The target is a nitrogen-fixing NifU domain protein from Ectothiorhodospiraceae, possibly a single domain of it. Its site is a mostly helical surface that mixes hydrophobic side chains, tyrosines and charged residues.

Target sequence: MDDLYRDIILDHYRHPRRFGPVEHFPLRGEARNALCGDELQLGLALSGDRVSAMGFHGRGCAVCMAAASLCCERLPGTSAARLALWPAQLDAALKRNDDGLLPAPLEPLTLLRAYPARHRCVLLMAEALAEALAGRVHPDALAQ

Starting design, a 67-residue minibinder: MDLEELLKNNPEARRIFDRYVVKNPDRFTPETARRVIEEVVEEDSNLAFILMLFFDEALEYLRRRRQ

Predicted structure:
């Protein structure tokens, strides 16, 4: 399992998915690590109660970019209510030596429990996601 | 866990790190590290993963060895 999870994360670093400008998404968030200059911008769209699409942009460490790529590829289809719990669950799963409460599509990120120096990089994605979900103002109010 | 700790318990990973990073220190810079990591992935994907995780520590390791 660890070899599989390592290969998945490395592939997302080498071949980022859903990387590009995010301003067209109705929900957006960003996070920044001021100490190293890492920046992450996340976009997401909802269809009903579920995530219909995600994308990310930015510059950051390899771990931050790989985690964002994995999330944007695998989280569409997840309910918004379940996704709202994800940032706190990811933090708990990384810091505790147990399986945590990660969504199953994100299980490869549990490999990073062994690398505490990299948890901040992974949590940038969680911070950007939490901001995006807190921003509930839809462009619908600007009606076309 | 830091880079030295991981390498001391893995002789094959140490050999590849020495070949790609230590013996060619000018190749492992912020601009070129992705290219080096992609070369390492063909021989040792675990070491490539470690280099991806500990990029800044590998740069600092090389900086100390040059002094």
């Amino acid at each position: 399992m660890d070899d599989l999870y390592r290969d998945i994360i490395l592939d997302h670093y080498r071949h980022p998915r859903r990387f590009g400008p995010v301003e067209h998404f109705p929900l957006r968030g960003e996070a920044r690590n001021a100490l190293c200059g890492d920046e992450l911008q996340l976009g997401l769209a909802l269809s009903g109660d579920r995530v219909s699409a995600m994308g990310f942009h930015g510059r950051g460490c390899a771990v931050c970019m790989a985690a964002a790529s994995l999330c944007c590829e695998r989280l569409p289809g997840t309910s918004a209510a379940r996704l709202a719990l994800w940032p706190a669950q990811l933090d708990a799963a990384l810091k505790r030596n147990d399986d945590g409460l990660l969504p199953a599509p994100l299980e490869p990120l549990t490999l990073l429990r062994a690398y505490p120096a990299r948890h901040r990089c992974v949590l940038l994605m969680a911070e950007a996601l939490a901001e995006a979900l807190a921003g509930r103002v839809h462009p619908d109010a600007l009606a076309q | 866990m830091d880079l030295e700790e991981l390498l001391k318990n893995n002789p094959e990973a140490r050999r590849i790190f020495d070949r790609y990073v230590v013996k060619n220190p000018d190749r492992f810079t912020p601009e070129t590290a992705r290219r080096v990591i992609e070369e390492v992935v063909e021989e040792d994907s675990n070491l490539a993963f470690i280099l991806m995780l500990f990029f800044d520590e590998a740069l600092e390791y090389l900086r100390r060895r040059r002094q």

All structures and binding outcomes here are computed rather than measured.

Trial 1. Do the binder replacements E38K and L53M cost us anything in binding?

Result: Yes, predicted binding drops. Binder Glu38, in helix 3, only grazes target Arg14, while Leu53, in helix 4, rests against target Tyr115 and Arg118. Lysine might repel Arg14, or methionine might fit less well, but the variant cannot be placed reliably enough to tell.

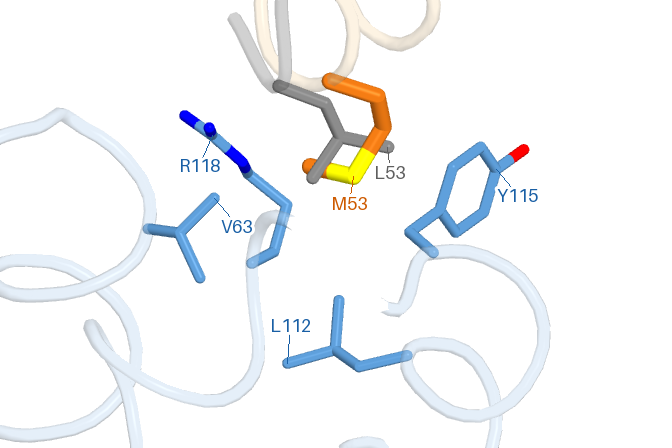
L53M is shown near target Val63, Leu112, Tyr115 and Arg118, with the old side chain gray, the new one orange and target residues blue. Throughout, dashed lines are the polar contacts of just the one model drawn; the text goes by what most predictions agree on, which may be fewer bonds.

Trial 2. Should E42D be avoided?

Result: Not necessarily; it is predicted to be neutral. Binder Glu42, in helix 3, hardly reaches target Arg14, so the shorter aspartate probably gives up little by making no lasting contact. The starting design stays.

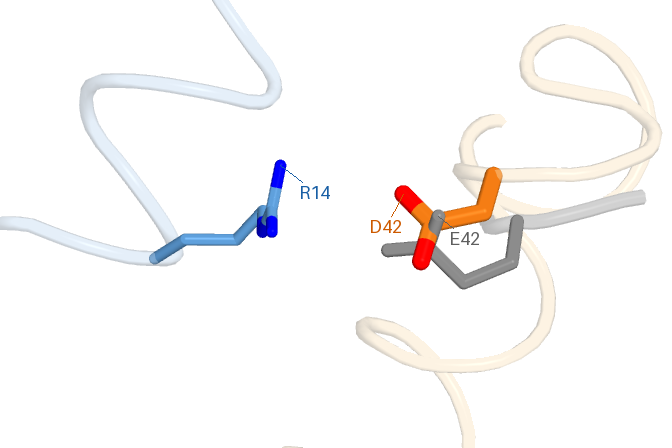
E42D is shown near target Arg14.

Trial 3. With S45K, is binding tightened or loosened?

Result: Tightened, by the look of the prediction. Binder Ser45, in helix 4, hydrogen-bonds to target Arg6. The longer, positive lysine lies along Arg6 and forms a salt bridge with target Asp7, a plausible source of the gain. S45K is carried forward.

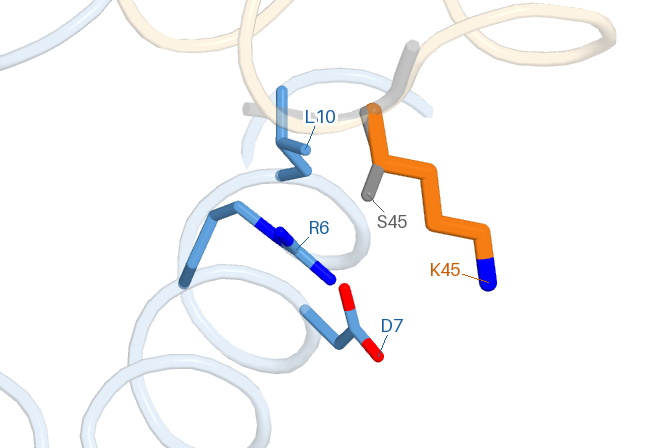
S45K is shown with target Arg6, Asp7 and Leu10.

Trial 4. Will the target be bound less tightly after N46W?

Result: No, about equally tightly, as modelled. Binder Asn46, in helix 4, now only brushes target Arg6. Tryptophan covers target Asp2, Arg6 and Leu111 and hydrogen-bonds to Asp3, yet these contacts bring no evident benefit. It is not kept.

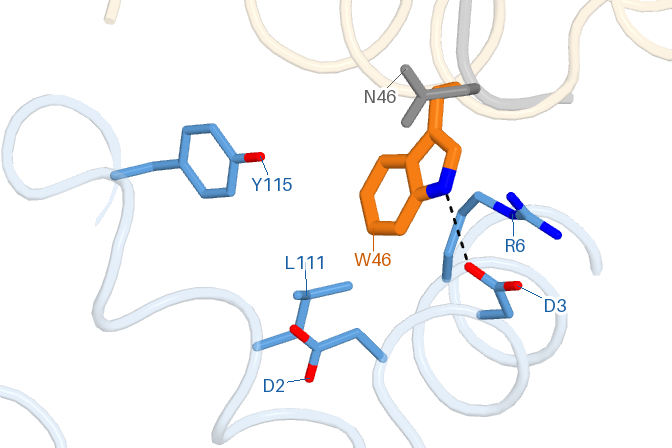
N46W is shown with target Asp2, Asp3, Arg6, Leu111 and Tyr115.

Trial 5. Say R34K goes into the binder. Gain, loss, or no real change?

Result: No real change in predicted binding. Binder Arg34, in helix 3, lies against target Tyr13 and Arg14 and hydrogen-bonds to their backbones. Lysine, also long and positive, preserves all but the bond to Arg14, which seems sufficient. Arg34 stays.

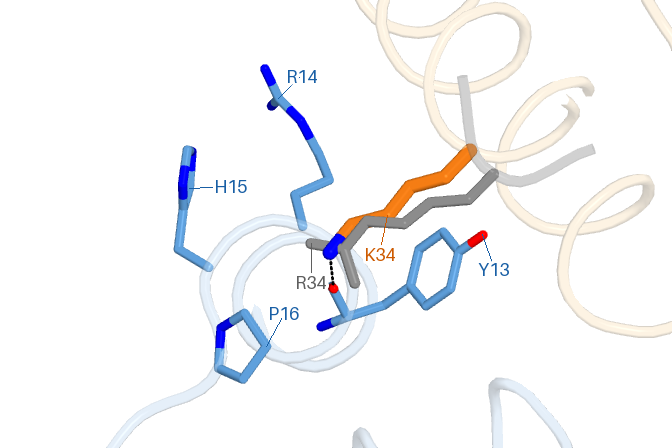
R34K is shown with target Tyr13, Arg14, His15 and Pro16.

Trial 6. Do R34Y and E38D cost us anything?

Result: No cost; computed binding holds. Binder Tyr34 loses arginine's hydrogen bonds and scarcely meets target Tyr13, while Asp38 trades glutamate's packing against target Arg14 for a salt bridge. The effects may cancel. The pair is not kept.

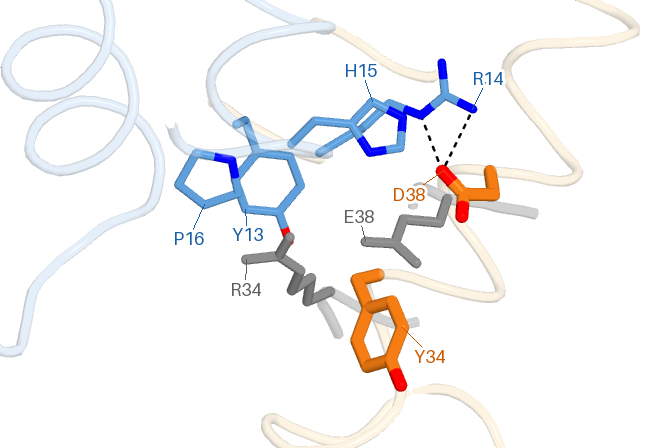
R34Y and E38D are shown with target Tyr13, Arg14, His15 and Pro16.

Trial 7. Should N24G with F55Q be avoided?

Result: No, the pair boosts predicted binding. Binder position 24, in a loop, has no stable target contact before or after. Phe55, in helix 5, has none either, but glutamine's amide hydrogen-bonds to target Tyr13. That bond may help, though glycine could also contribute indirectly. Both join the best design so far.

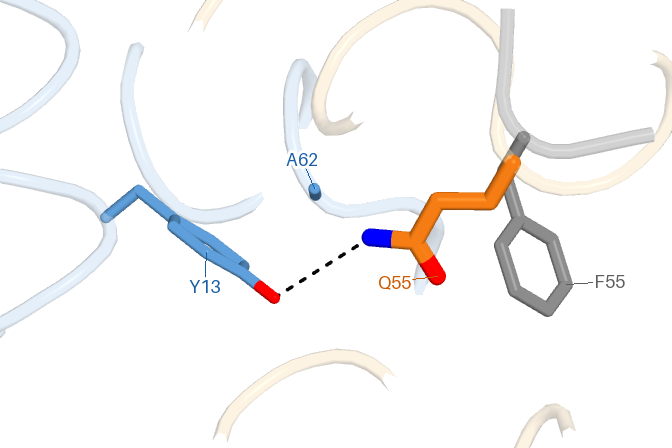
F55Q is shown with target Tyr13 and Ala62.

Trial 8. With E38D and V40F, is binding tightened or loosened?

Result: Tightened, according to the prediction. Binder Asp38 keeps the salt bridge that Glu38 by now makes with target Arg14. Position 40, also in helix 3, engages the target as neither valine nor phenylalanine. Binder Ala48 newly meets target Leu10, suggesting a subtle reseating that cannot be assigned to either replacement. Both are carried forward.

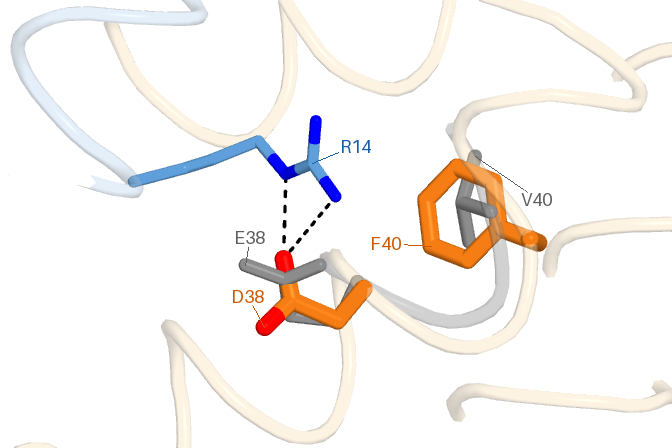
E38D and V40F are shown with target Arg14.

Trial 9. Will the target be bound less tightly after R34M and D38W?

Result: Yes, far less tightly, as modelled. Binder Met34 loses arginine's hold on target Tyr13 and Arg14. Binder Trp38 leans on Tyr13 but cannot form the salt bridge to Arg14. Removing both polar attachments together probably explains the large loss.

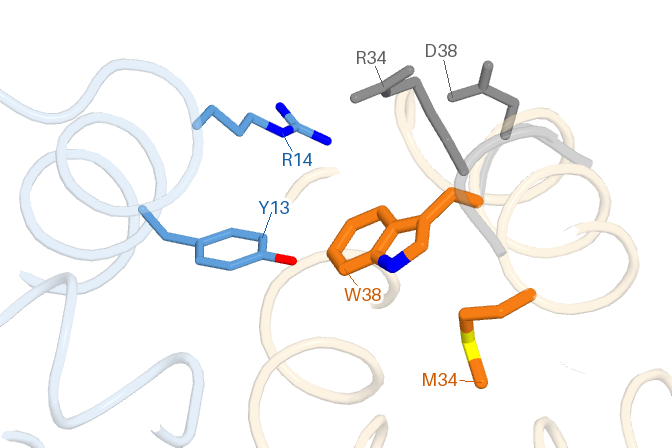
R34M and D38W are shown with target Tyr13 and Arg14, the old binder overlaid on the new pose.

Trial 10. Say we introduce I50V and L53A. Gain, loss, or no real change?

Result: A predicted loss. Binder Ile50 and Leu53, in helix 4, both press against target Tyr115, and neither smaller side chain does, although Ala53 retains its contacts with target Arg118. Thinner hydrophobic cover over Tyr115 is the likely cause.

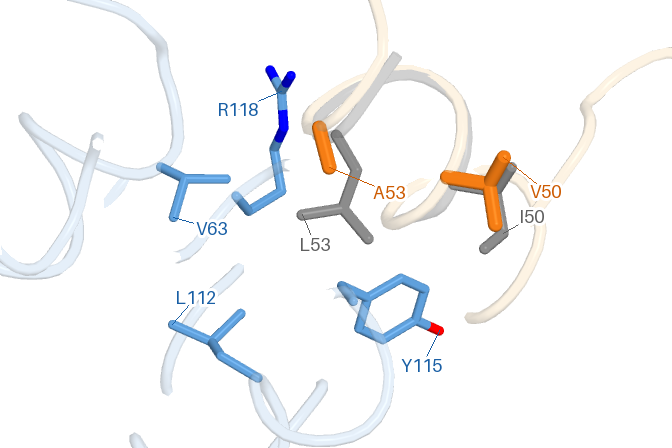
I50V and L53A are shown with target Val63, Leu112, Tyr115 and Arg118.

Trial 11. Do K45Y and L53W cost us anything?

Result: Yes, computed binding falls. Binder Tyr45 gains hydrogen bonds to the target backbone but gives up the salt bridge to target Asp7. Trp53 extends leucine's reach to target Ile9, Val63, Leu111 and Leu112, while binder Phe49 loses touch with target Ile9 and Tyr115. The bulky ring may crowd its neighbour, or the missing charge may matter more.

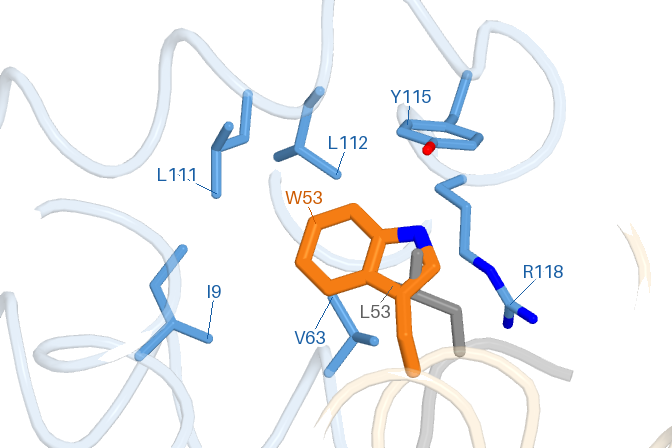
L53W is shown with target Ile9, Val63, Leu111, Leu112, Tyr115 and Arg118.

Trial 12. Should F49K with F54E be avoided?

Result: Yes, predicted binding drops sharply. Binder Phe49, in helix 4, nestles among target Arg6, Ile9, Leu111 and Tyr115, and binder loop residue Phe54 also meets Tyr115. Charges presumably suit this largely nonpolar patch poorly, though no dependable bound structure emerges to confirm it.

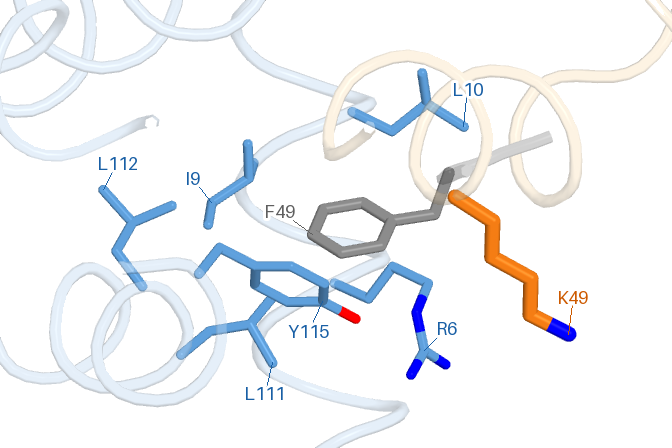
F49K is shown with target Arg6, Ile9, Leu10, Leu111, Leu112 and Tyr115.

Trial 13. With Q55M, is binding tightened or loosened?

Result: Greatly loosened, in the prediction. Methionine touches target Tyr13 but lacks glutamine's hydrogen bond, and binder Leu53 stops packing against target Arg118. Because this is a lone replacement of similar size, it suggests that the polar amide itself matters.

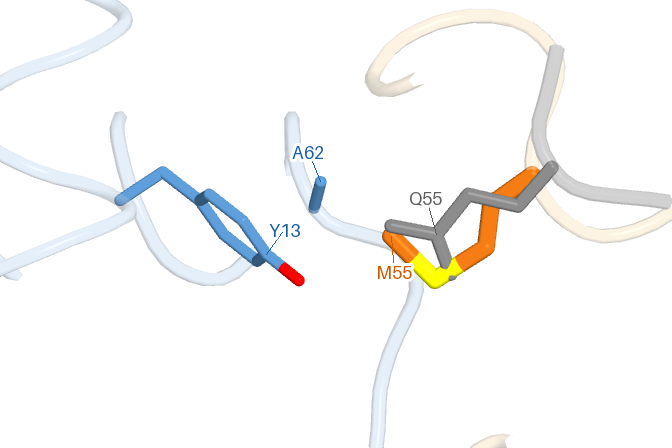
Q55M is shown with target Tyr13 and Ala62.

Trial 14. Will the target be bound less tightly after F54L and Q55L?

Result: Yes, less tightly, as computed. Neither leucine holds a target contact, so both the ring against target Tyr115 and the hydrogen bond to target Tyr13 disappear. Binder Lys45 also loses its salt bridge, and new contacts elsewhere apparently fail to compensate.

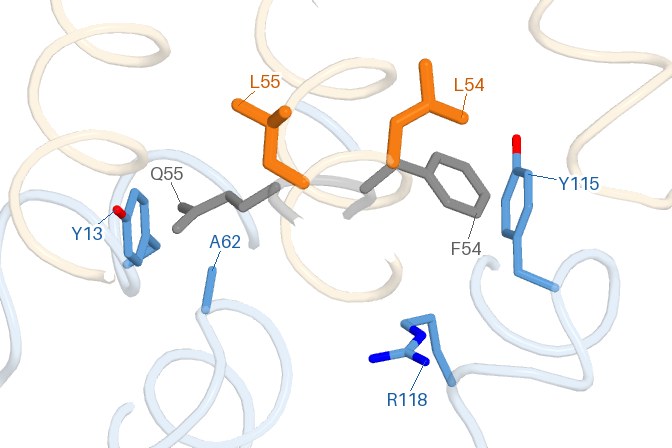
F54L and Q55L are shown with target Tyr13, Ala62, Tyr115 and Arg118.

Trial 15. Say the binder receives D38I and E42P. Gain, loss, or no real change?

Result: A large predicted loss. Binder Ile38 touches target Arg14 without pairing with its charge. Position 42 remains marginal to the interface, but proline lacks a backbone amide hydrogen and may distort helix 3. Either change could be responsible.

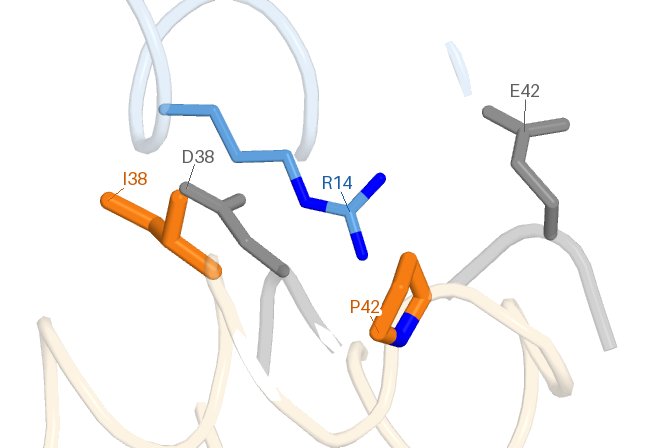
D38I and E42P are shown with target Arg14.

Trial 16. Does F54I cost us anything?

Result: Yes, modelled binding weakens. Isoleucine loses phenylalanine's contact with target Tyr115, binder Ile50 loses it too, and binder Lys45 parts from target Asp7. Hydrophobicity alone seems insufficient here; the aromatic ring may help seat the binder.

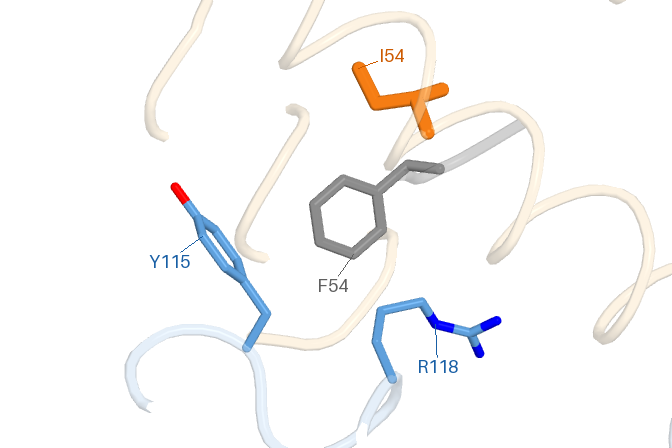
F54I is shown with target Tyr115 and Arg118.

Trial 17. Should I37W with L53D be avoided?

Result: Yes, predicted binding falls steeply. Binder Ile37, in helix 3, sits against target Tyr13, and Leu53 against target Tyr115 and Arg118. Tryptophan may be too bulky and aspartate costly to bury, but the variant's placement is too uncertain to show either.

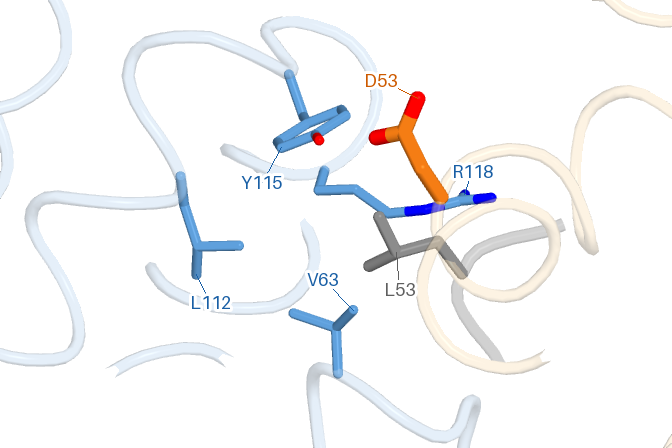
L53D is shown with target Val63, Leu112, Tyr115 and Arg118.

Trial 18. With I50R, is binding tightened or loosened?

Result: Seemingly neither, as modelled. Arginine preserves isoleucine's packing against target Tyr115 and adds a hydrogen bond to it. Its long hydrocarbon stem probably stands in for the nonpolar side chain. Binder Ile50 stays.

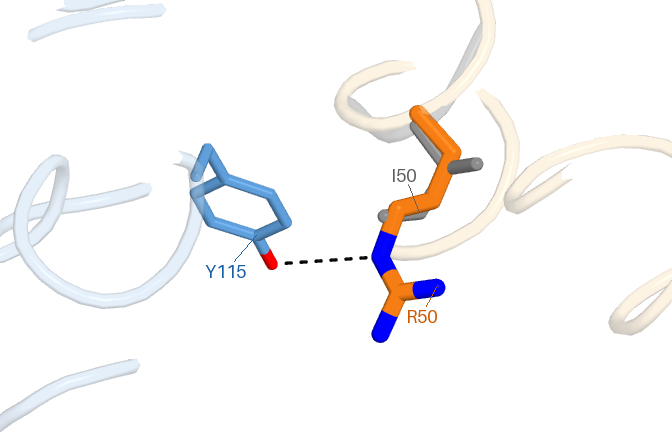
I50R is shown with target Tyr115.

Trial 19. Will the target be bound less tightly after N9R and I37V?

Result: Yes, far less tightly, by prediction. Binder position 9, in helix 1, makes no persistent target contact either way, and Val37 still meets target Tyr13 as isoleucine does. The contacts do not explain this loss.

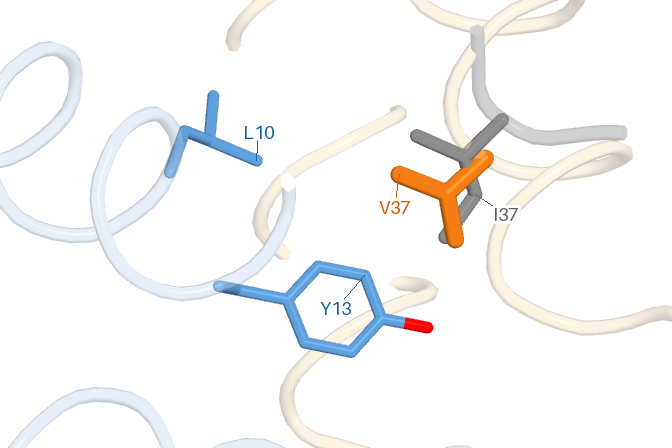
I37V is shown with target Leu10 and Tyr13.

The best design overall comes from trial 8. It carries N24G, E38D, V40F, S45K and F55Q, has a confidently modelled interface, and is predicted to bind far better than the start.

Final sequence: MDLEELLKNNPEARRIFDRYVVKGPDRFTPETARRVIDEFVEEDKNLAFILMLFQDEALEYLRRRRQ

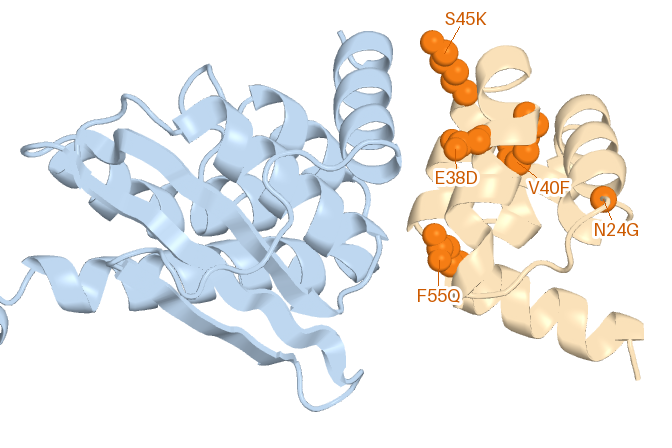
The final complex shows the target pale blue, the binder pale orange and side chains that differ from the start as orange spheres.

Against this target, the predictions favor a hydrophobic centre flanked by polar contacts. Binder Phe49, Ile50, Leu53 and Phe54 gather around target Tyr115, with an aromatic ring preferred at 54, leucine faring best at 53, and either isoleucine or arginine serving at 50. Binder Ile37, Val41, Ala48 and Met52 cover target Leu10 and Tyr13, although their individual contributions are untested.

Around that centre, the predictions favor a binder with lysine at 45 for target Asp7, glutamine at 55 for target Tyr13, an acid at 38 for target Arg14, and arginine or lysine at 34 for the target's Tyr13 backbone. They argue against methionine at binder position 55 and isoleucine at 54. Less certainly, since the evidence comes from paired replacements, they also disfavor charges at 49, 53 or 54, resizing 37 or 53, making 34 and 38 nonpolar, and proline in helix 3.